Designing a minibinder for a single-stranded DNA-binding protein

The target is a single-stranded DNA-binding protein from Kandleria vitulina, possibly just one domain of it.

Target sequence: MTRKGDEMNSVELIGYIANDFEVKELKNEGHVLSLNVAVHHYQQTSFIPVVVWNRIAVNMGKYCQKGDKIGIVGYLKQDFYTSKDGKKHSRIVVVAISVEFLTPRDADDVFDEEWEECIEEKNIEE

The site is made mostly of strands. It includes the target's aromatic W53, Y75, F80 and Y81, its charged K24, K77, D79 and K88, and its aliphatic L26, V95 and A96. The binder is a miniprotein of 65 residues.

Starting sequence: GNVLRLTESQYKELLDILFDFAEENDILFSTIPMPFNEETGYDPVVLKFVKDGVEDYYVVEYRPD

Predicted structure:
């Protein structure tokens, strides 16, 4: 059975949120979040750009912060932009299909944890 | 919705035009990929423009020729 885009394009990553991020609401009811995920391999770290939309983005804004560990399933897309010198650039980003929150829990969470918060208050209001 | 629908060839042509326009007018232009829309079979994308700190955006969709 052939589907749209029947070539294989799948990415699975586990890494750490590398930067502070904001969830942005776009006109016509979309929410989007862009971030870099630090993926460690041997002695090197790769910073992978990831775009997250809608419910996943909103949940990450509520429950995640820089430094949290996450797992991502998504696929690769080319993204285009102008730099400030006016030149064309492209980059490859991961468009997230799902995100798992992997921040470790302490032992006491067993008693009280129906929903684990991965977000700590940070300099949001400064 | 009133989303402009394009073939992939038309989309690439539009991007070239928009990059040239943005360069000549001191506009920062970028795309933001959206998840594939399985219901329509189109790939949606946000076209983002920033001039003098003011952001505006539009959505177009494309599919293979």
């Amino acid at each position: 059975m052939t589907r749209k885009g029947d070539e294989m394009n799948s990415v699975e990553l586990i890494g750490y949120i590398a930067n502070d991020f904001e969830v942005k609401e776009l006109k016509n009811e979309g929410h989007v979040l862009s971030l870099n995920v630090a993926v460690h391999h041997y002695q090197q770290t790769s910073f992978i750009p990831v775009v997250v939309w809608n419910r996943i983005a909103v949940n990450m804004g509520k429950y995640c912060q820089k430094g949290d560990k996450i797992g991502i399933v998504g696929y690769l897309k080319q993204d285009f932009y102008t730099s400030k010198d006016g030149k064309k650039h492209s980059r490859i980003v991961v468009v997230a299909i799902s995100v798992e929150f992997l921040t470790p829990r302490d032992a006491d969470d067993v008693f009280d944890e129906e929903w684990e918060e991965c977000i700590e208050e940070k300099n949001i209001e400064e | 919705g009133n989303v402009l629908r394009l073939t992939e060839s038309q989309y690439k042509e539009l991007l070239d035009i928009l990059f040239d326009f943005a360069e000549e007018n001191d506009i920062l232009f970028s795309t933001i990929p959206m998840p594939f829309n399985e219901e329509t079979g189109y790939d949606p994308v946000v076209l983002k423009f920033v001039k003098d700190g003011v952001e505006d955006y539009y959505v177009v969709e494309y599919r293979p020729d």

All structures here, and all verdicts on binding, are computed rather than measured. Each variant mutates the binder and is compared with the baseline, the best design so far.

Do F19→Y, T31→V and P33→A together damage binding? They do; predicted binding suffers badly, and no reliable complex emerges. In the baseline, F19 packs against the target's F80, Y81, T82 and K88, T31 hydrogen-bonds to its D79 and F80, and P33 rests on its K77, D79, V93 and V95. Valine lacks threonine's hydroxyl and alanine offers less surface than proline, but the blame cannot be divided.

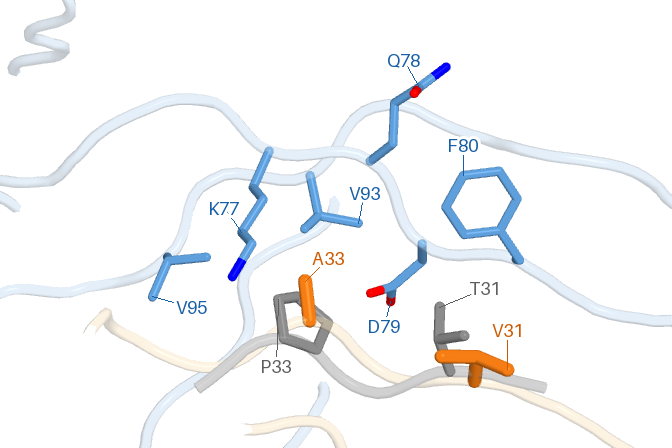
P33→A and T31→V near the target's K77, D79, F80 and V95, with old side chains gray, new ones orange and target residues blue. Only one of the repeated predictions is pictured each time, with dashes for its possible hydrogen bonds; a bond that most other predictions lack is treated as absent in the text.

Would F19→W, S30→N and F36→Q hurt the binder's grip? Yes, they are predicted to weaken it, leaving its placement uncertain. S30 lies against the target's Y81, and the backbone of F36 bonds to its Y75. Larger side chains at 19 and 30 might crowd that Y81.

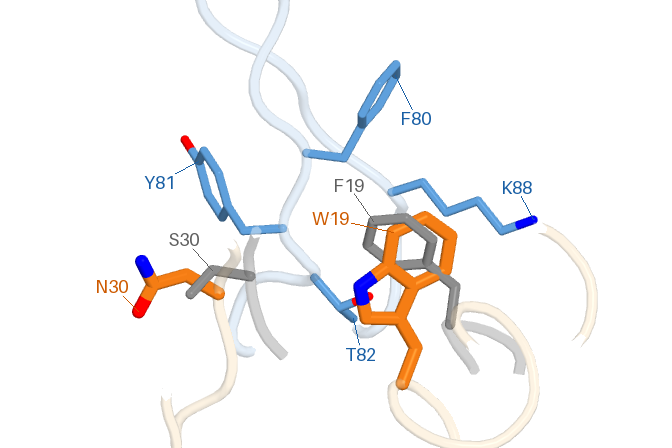
F19→W and S30→N beside the target's F80, Y81, T82 and K88.

In what direction, if any, would T31→Y, M34→K and Y62→E move binding? Sharply downward, by prediction, with no dependable pose. M34 packs on the target's W53, and Y62 hydrogen-bonds to its K77. Tyrosine may be too bulky at 31, where the binder's strand pairs with the target's, though the two new charges could also matter.

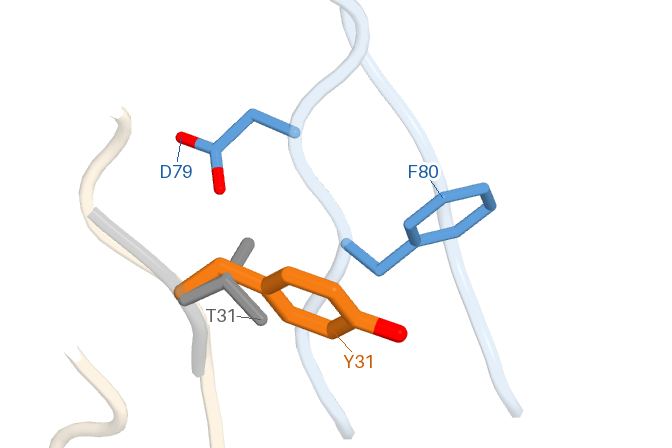
T31→Y beside the target's D79 and F80.

Do F29→N, P35→I and Y62→L harm binding? They do; computed binding falls steeply, and the binder finds no convincing position. F29 bonds through its backbone to the target's T82, and P35 packs on its W53 and V95. Leucine cannot make the hydrogen bond that Y62 does, but no mutation is tested alone here.

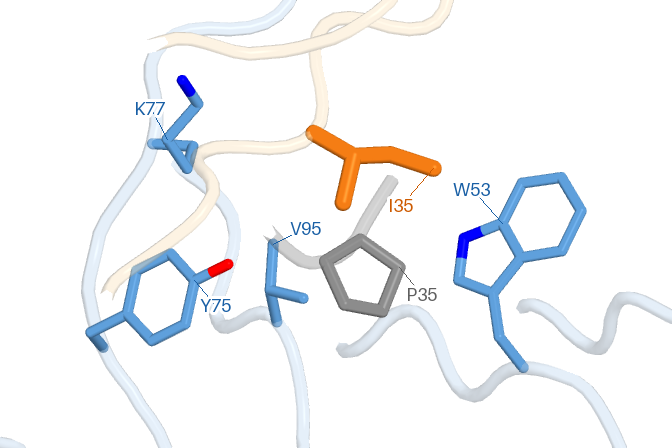
P35→I near the target's W53, Y75, K77 and V95, with the variant laid onto the earlier design's pose.

Would P35→G loosen the binder's hold? Yes, the predicted hold weakens, and the pose becomes doubtful. Glycine has no side chain to lay against the target's W53 and V95, and it probably makes this binder loop more flexible.

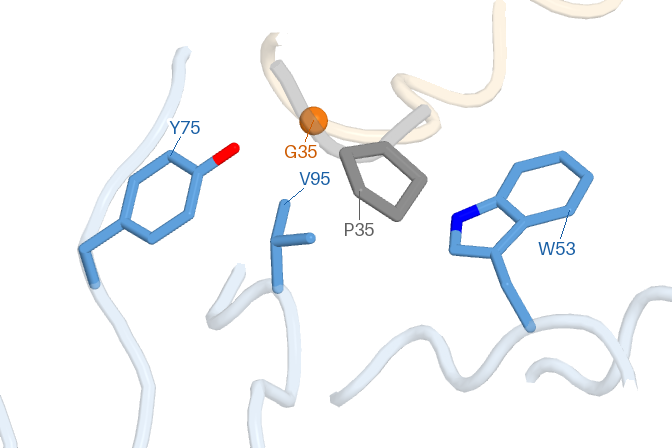
P35→G near the target's W53, Y75 and V95.

Which way, if any, would I27→V, L28→Q and P35→N shift binding? Upward, as modelled, so this variant becomes the baseline. V27 only grazes the target's T82, as I27 did, and Q28 gives up leucine's packing on its K84. N35 trades proline's packing for a hydrogen bond to the backbone of the target's A96. That bond suits an amide and may contribute, but the three mutations share the credit.

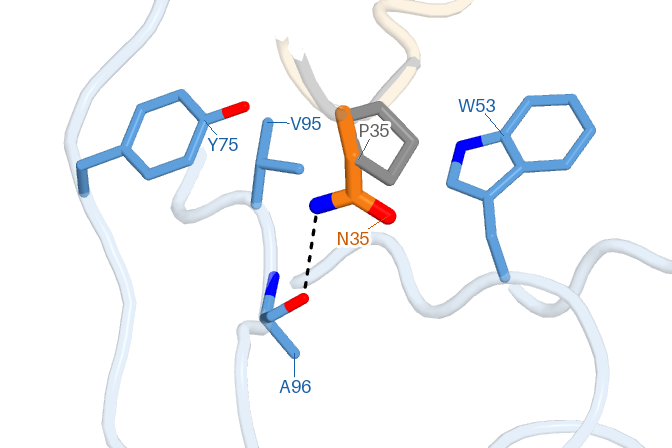
P35→N among the target's W53, Y75, V95 and A96.

Do L15→S, E23→R and D43→F impair binding? They do; predicted binding is far poorer, with no trustworthy arrangement of the two proteins. E23 hardly reaches the target, but L15 packs on the target's F80 and D43 forms a salt bridge with its K77. Serine removes nonpolar surface and phenylalanine removes the charge, and either could be costly.

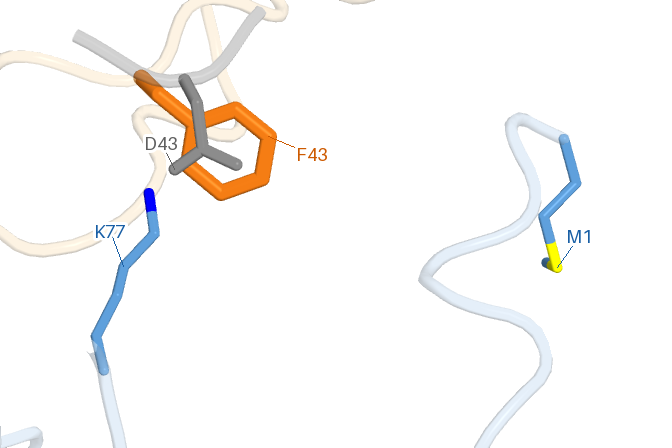
D43→F near the target's M1 and K77.

Would F19→W with S30→K hurt the grip? Yes, a large loss is predicted. W19 merely brushes the target's Y81 and T82, giving up phenylalanine's broad packing. K30 leaves the target's Y81 and sits near its R91, a like charge, while the binder's D16 loses its salt bridge to the target's K88. Poor fit and repulsion may both contribute.

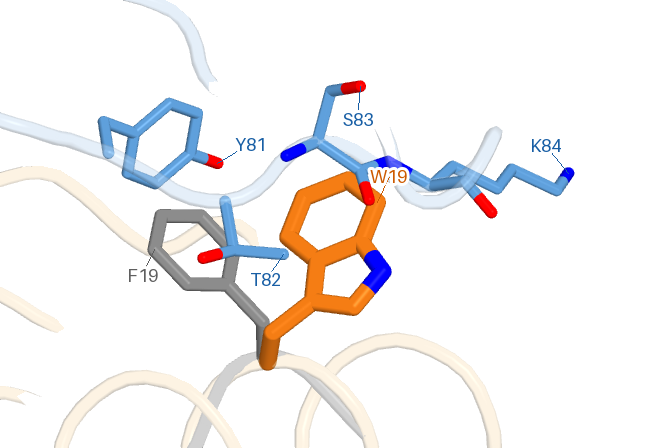
F19→W near the target's Y81, T82, S83 and K84, with the old binder laid onto the new pose.

Where would E23→L take binding? Nowhere much; predicted binding stays put, and so does the baseline. Leucine packs on the target's G86, which glutamate only skimmed. A small extra contact from this helix position apparently adds little.

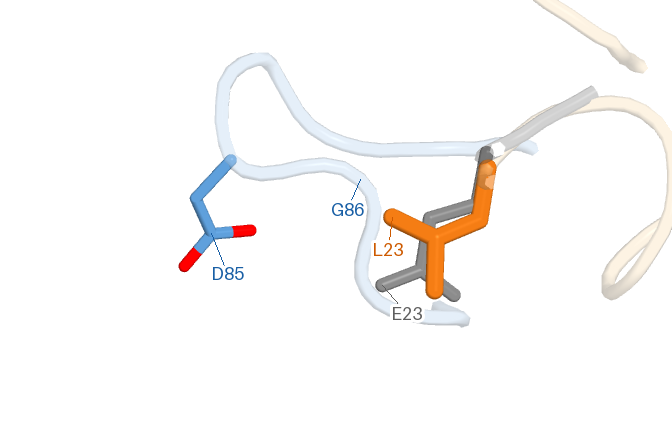
E23→L beside the target's D85 and G86.

Does P33→R damage binding? It does; modelled binding collapses, and no credible pose remains. P33 sits in the binder's second strand against the target's K77, D79, V93 and V95, with its backbone bonded to the target's W53. Arginine might seem a partner for that D79, but it is probably too long for so enclosed a spot.

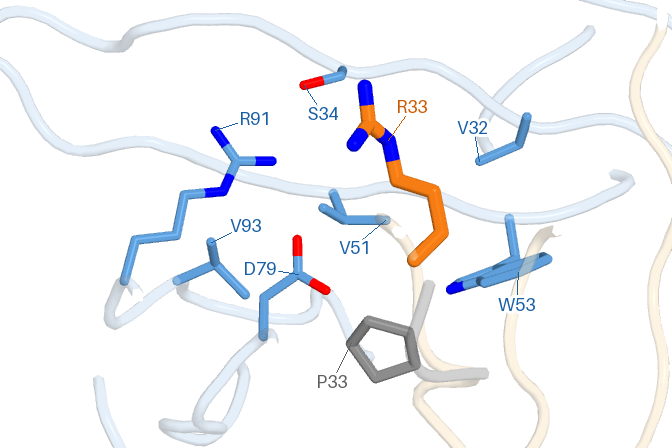
P33→R among the target's V51, W53, D79, R91 and V93.

Would N35→I weaken the binder's grip? No, binding is expected to hold steady, and the baseline keeps N35. The hydrogen bond to the target's A96 gives way to packing on its W53. Either contact seems to serve, whereas glycine's lack of a side chain did not. This also suggests that F29→N or Y62→L caused the earlier loss involving I35, although the baseline has since changed.

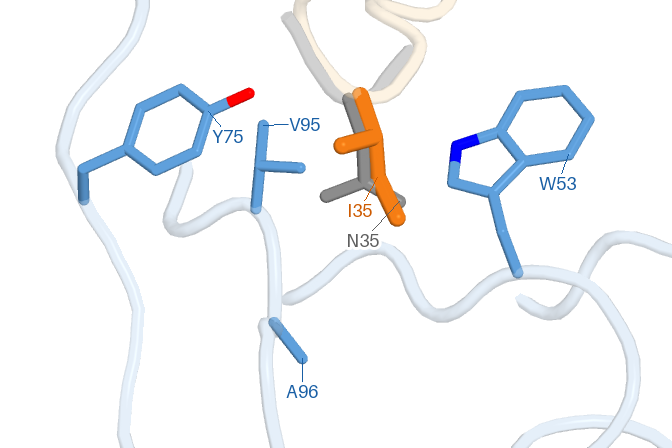
N35→I among the target's W53, Y75, V95 and A96.

In what direction, if any, would F19→S and V46→A move binding? Downward, in the prediction. S19 keeps contact with the target's K88 but loses F80, Y81 and T82, while A46 keeps the target's W53 but loses L26. The binder's Y62 also loses its bond to the target's K77. New contacts, including a salt bridge from the binder's D20 to the target's K88, apparently cannot make up the difference.

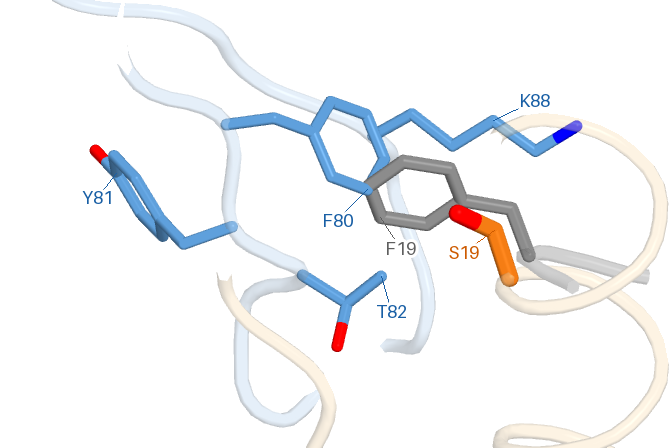
F19→S beside the target's F80, Y81, T82 and K88.

Do F19→W, V46→Y and P64→Q compromise binding? They do; computed binding drops heavily, without a well-defined complex. P64 scarcely meets the target, whereas F19 and V46 both pack against it, so larger rings there may not fit. Every variant carrying W19 has fared poorly, though each has had other mutations.

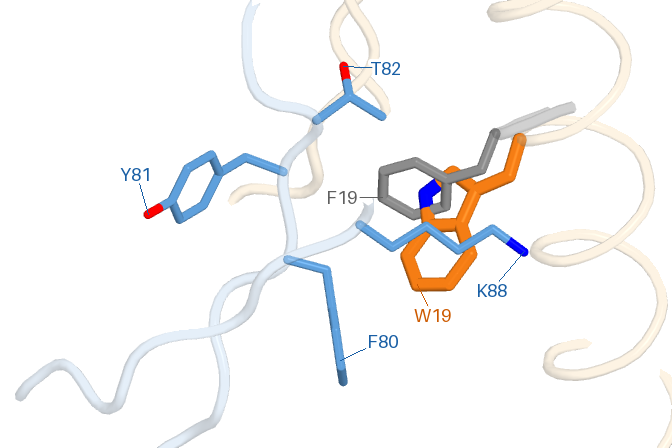
F19→W beside the target's F80, Y81, T82 and K88.

Would Q28→G, F29→E and Y62→F hurt the hold? Yes, it is predicted to be much weaker, and the pose is unresolved. Position 28 has little contact to lose, but glycine there and glutamate at 29 could unsettle the strand that bonds to the target's T82. F62 also lacks tyrosine's hydroxyl for bonding to the target's K77.

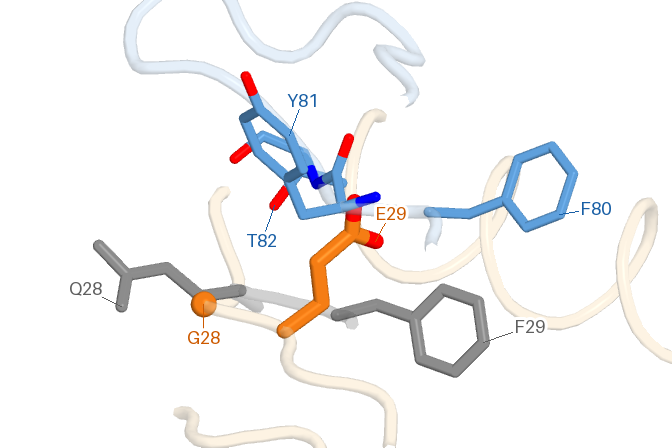
F29→E and Q28→G near the target's F80, Y81 and T82, with the variant laid onto the earlier design's pose.

Which way, if any, would D16→L move binding? Upward, by prediction, and L16 joins the baseline. Aspartate's salt bridge with the target's K88 disappears, and leucine only just reaches that lysine, so the contacts do not explain the gain. Leucine favors helices more than aspartate does and may steady the binder's helix.

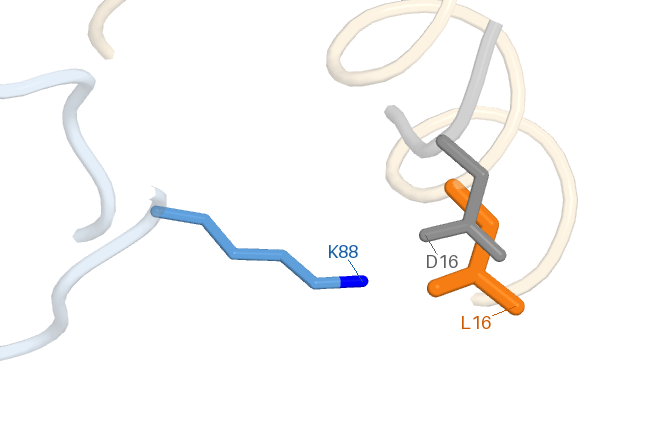
D16→L beside the target's K88.

Do E23→K and P33→H damage binding? They don't; predicted binding improves greatly, and both enter the baseline. K23 makes only a glancing contact with the target's G86, where E23 now had no steady one. H33 loses proline's packing on the target's V93 and V95, but keeps its contacts with W53 and K77 and bonds to D79 through both side chain and backbone. Elsewhere, the binder's T31 stops packing on the target's F80, and its M34 loses a backbone bond to the target's Y75. Histidine is shorter than arginine and, unlike proline, can donate hydrogen bonds. It is the likelier source of the gain, though it is not tested alone.

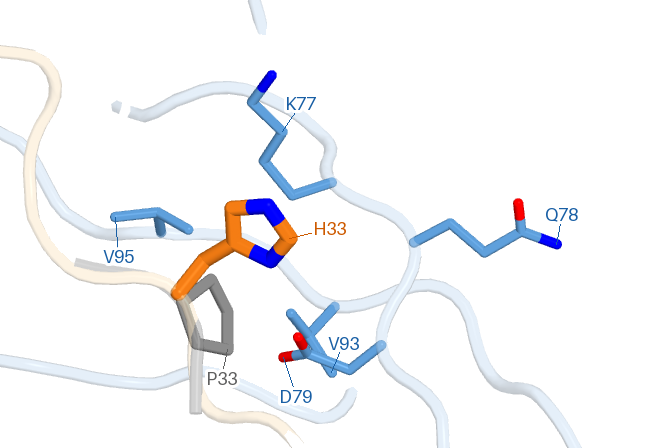
P33→H among the target's K77, Q78, D79, V93 and V95.

The best design overall carries D16→L, E23→K, I27→V, L28→Q, P33→H and P35→N. Its predicted binding is far better than the starting design's, and its interface is modelled with confidence.

Final sequence: GNVLRLTESQYKELLLILFDFAKENDVQFSTIHMNFNEETGYDPVVLKFVKDGVEDYYVVEYRPD

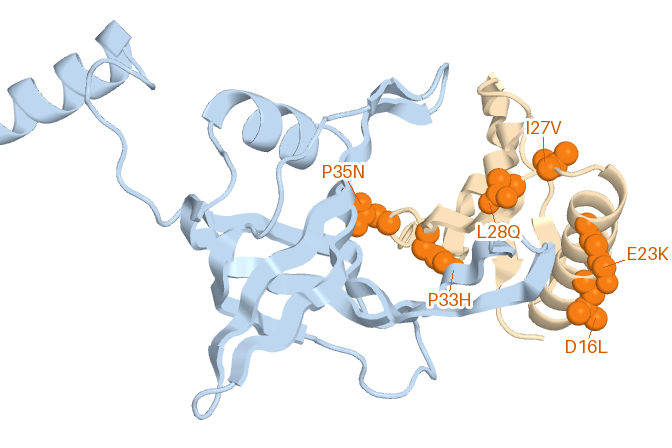
The whole final complex, with the target pale blue, the binder pale orange and side chains that differ from the start as orange spheres.

The predictions favor a binder strand that pairs with the target's F80 and T82 through F29 and T31, then offers its D79 a compact hydrogen-bond donor such as H33. Binder position 35 appears to need a side chain, whether polar or nonpolar. In the helix, leucine at 16 is preferred to aspartate, while leucine at 23 adds little.

Other preferences are less certain, because they rest on combined mutations or on contacts alone. The favored designs keep L15 and F19 against the target's F80 region, and nonpolar I32, M34 and V46 against its W53. They also meet the target's K77 with D43 and Y62, and its K24 with E55. The predictions argue most directly against arginine at binder position 33 and glycine at 35, and more tentatively against resizing F19 or V46, adding bulk at 31, or placing a positive charge at 30 near the target's R91.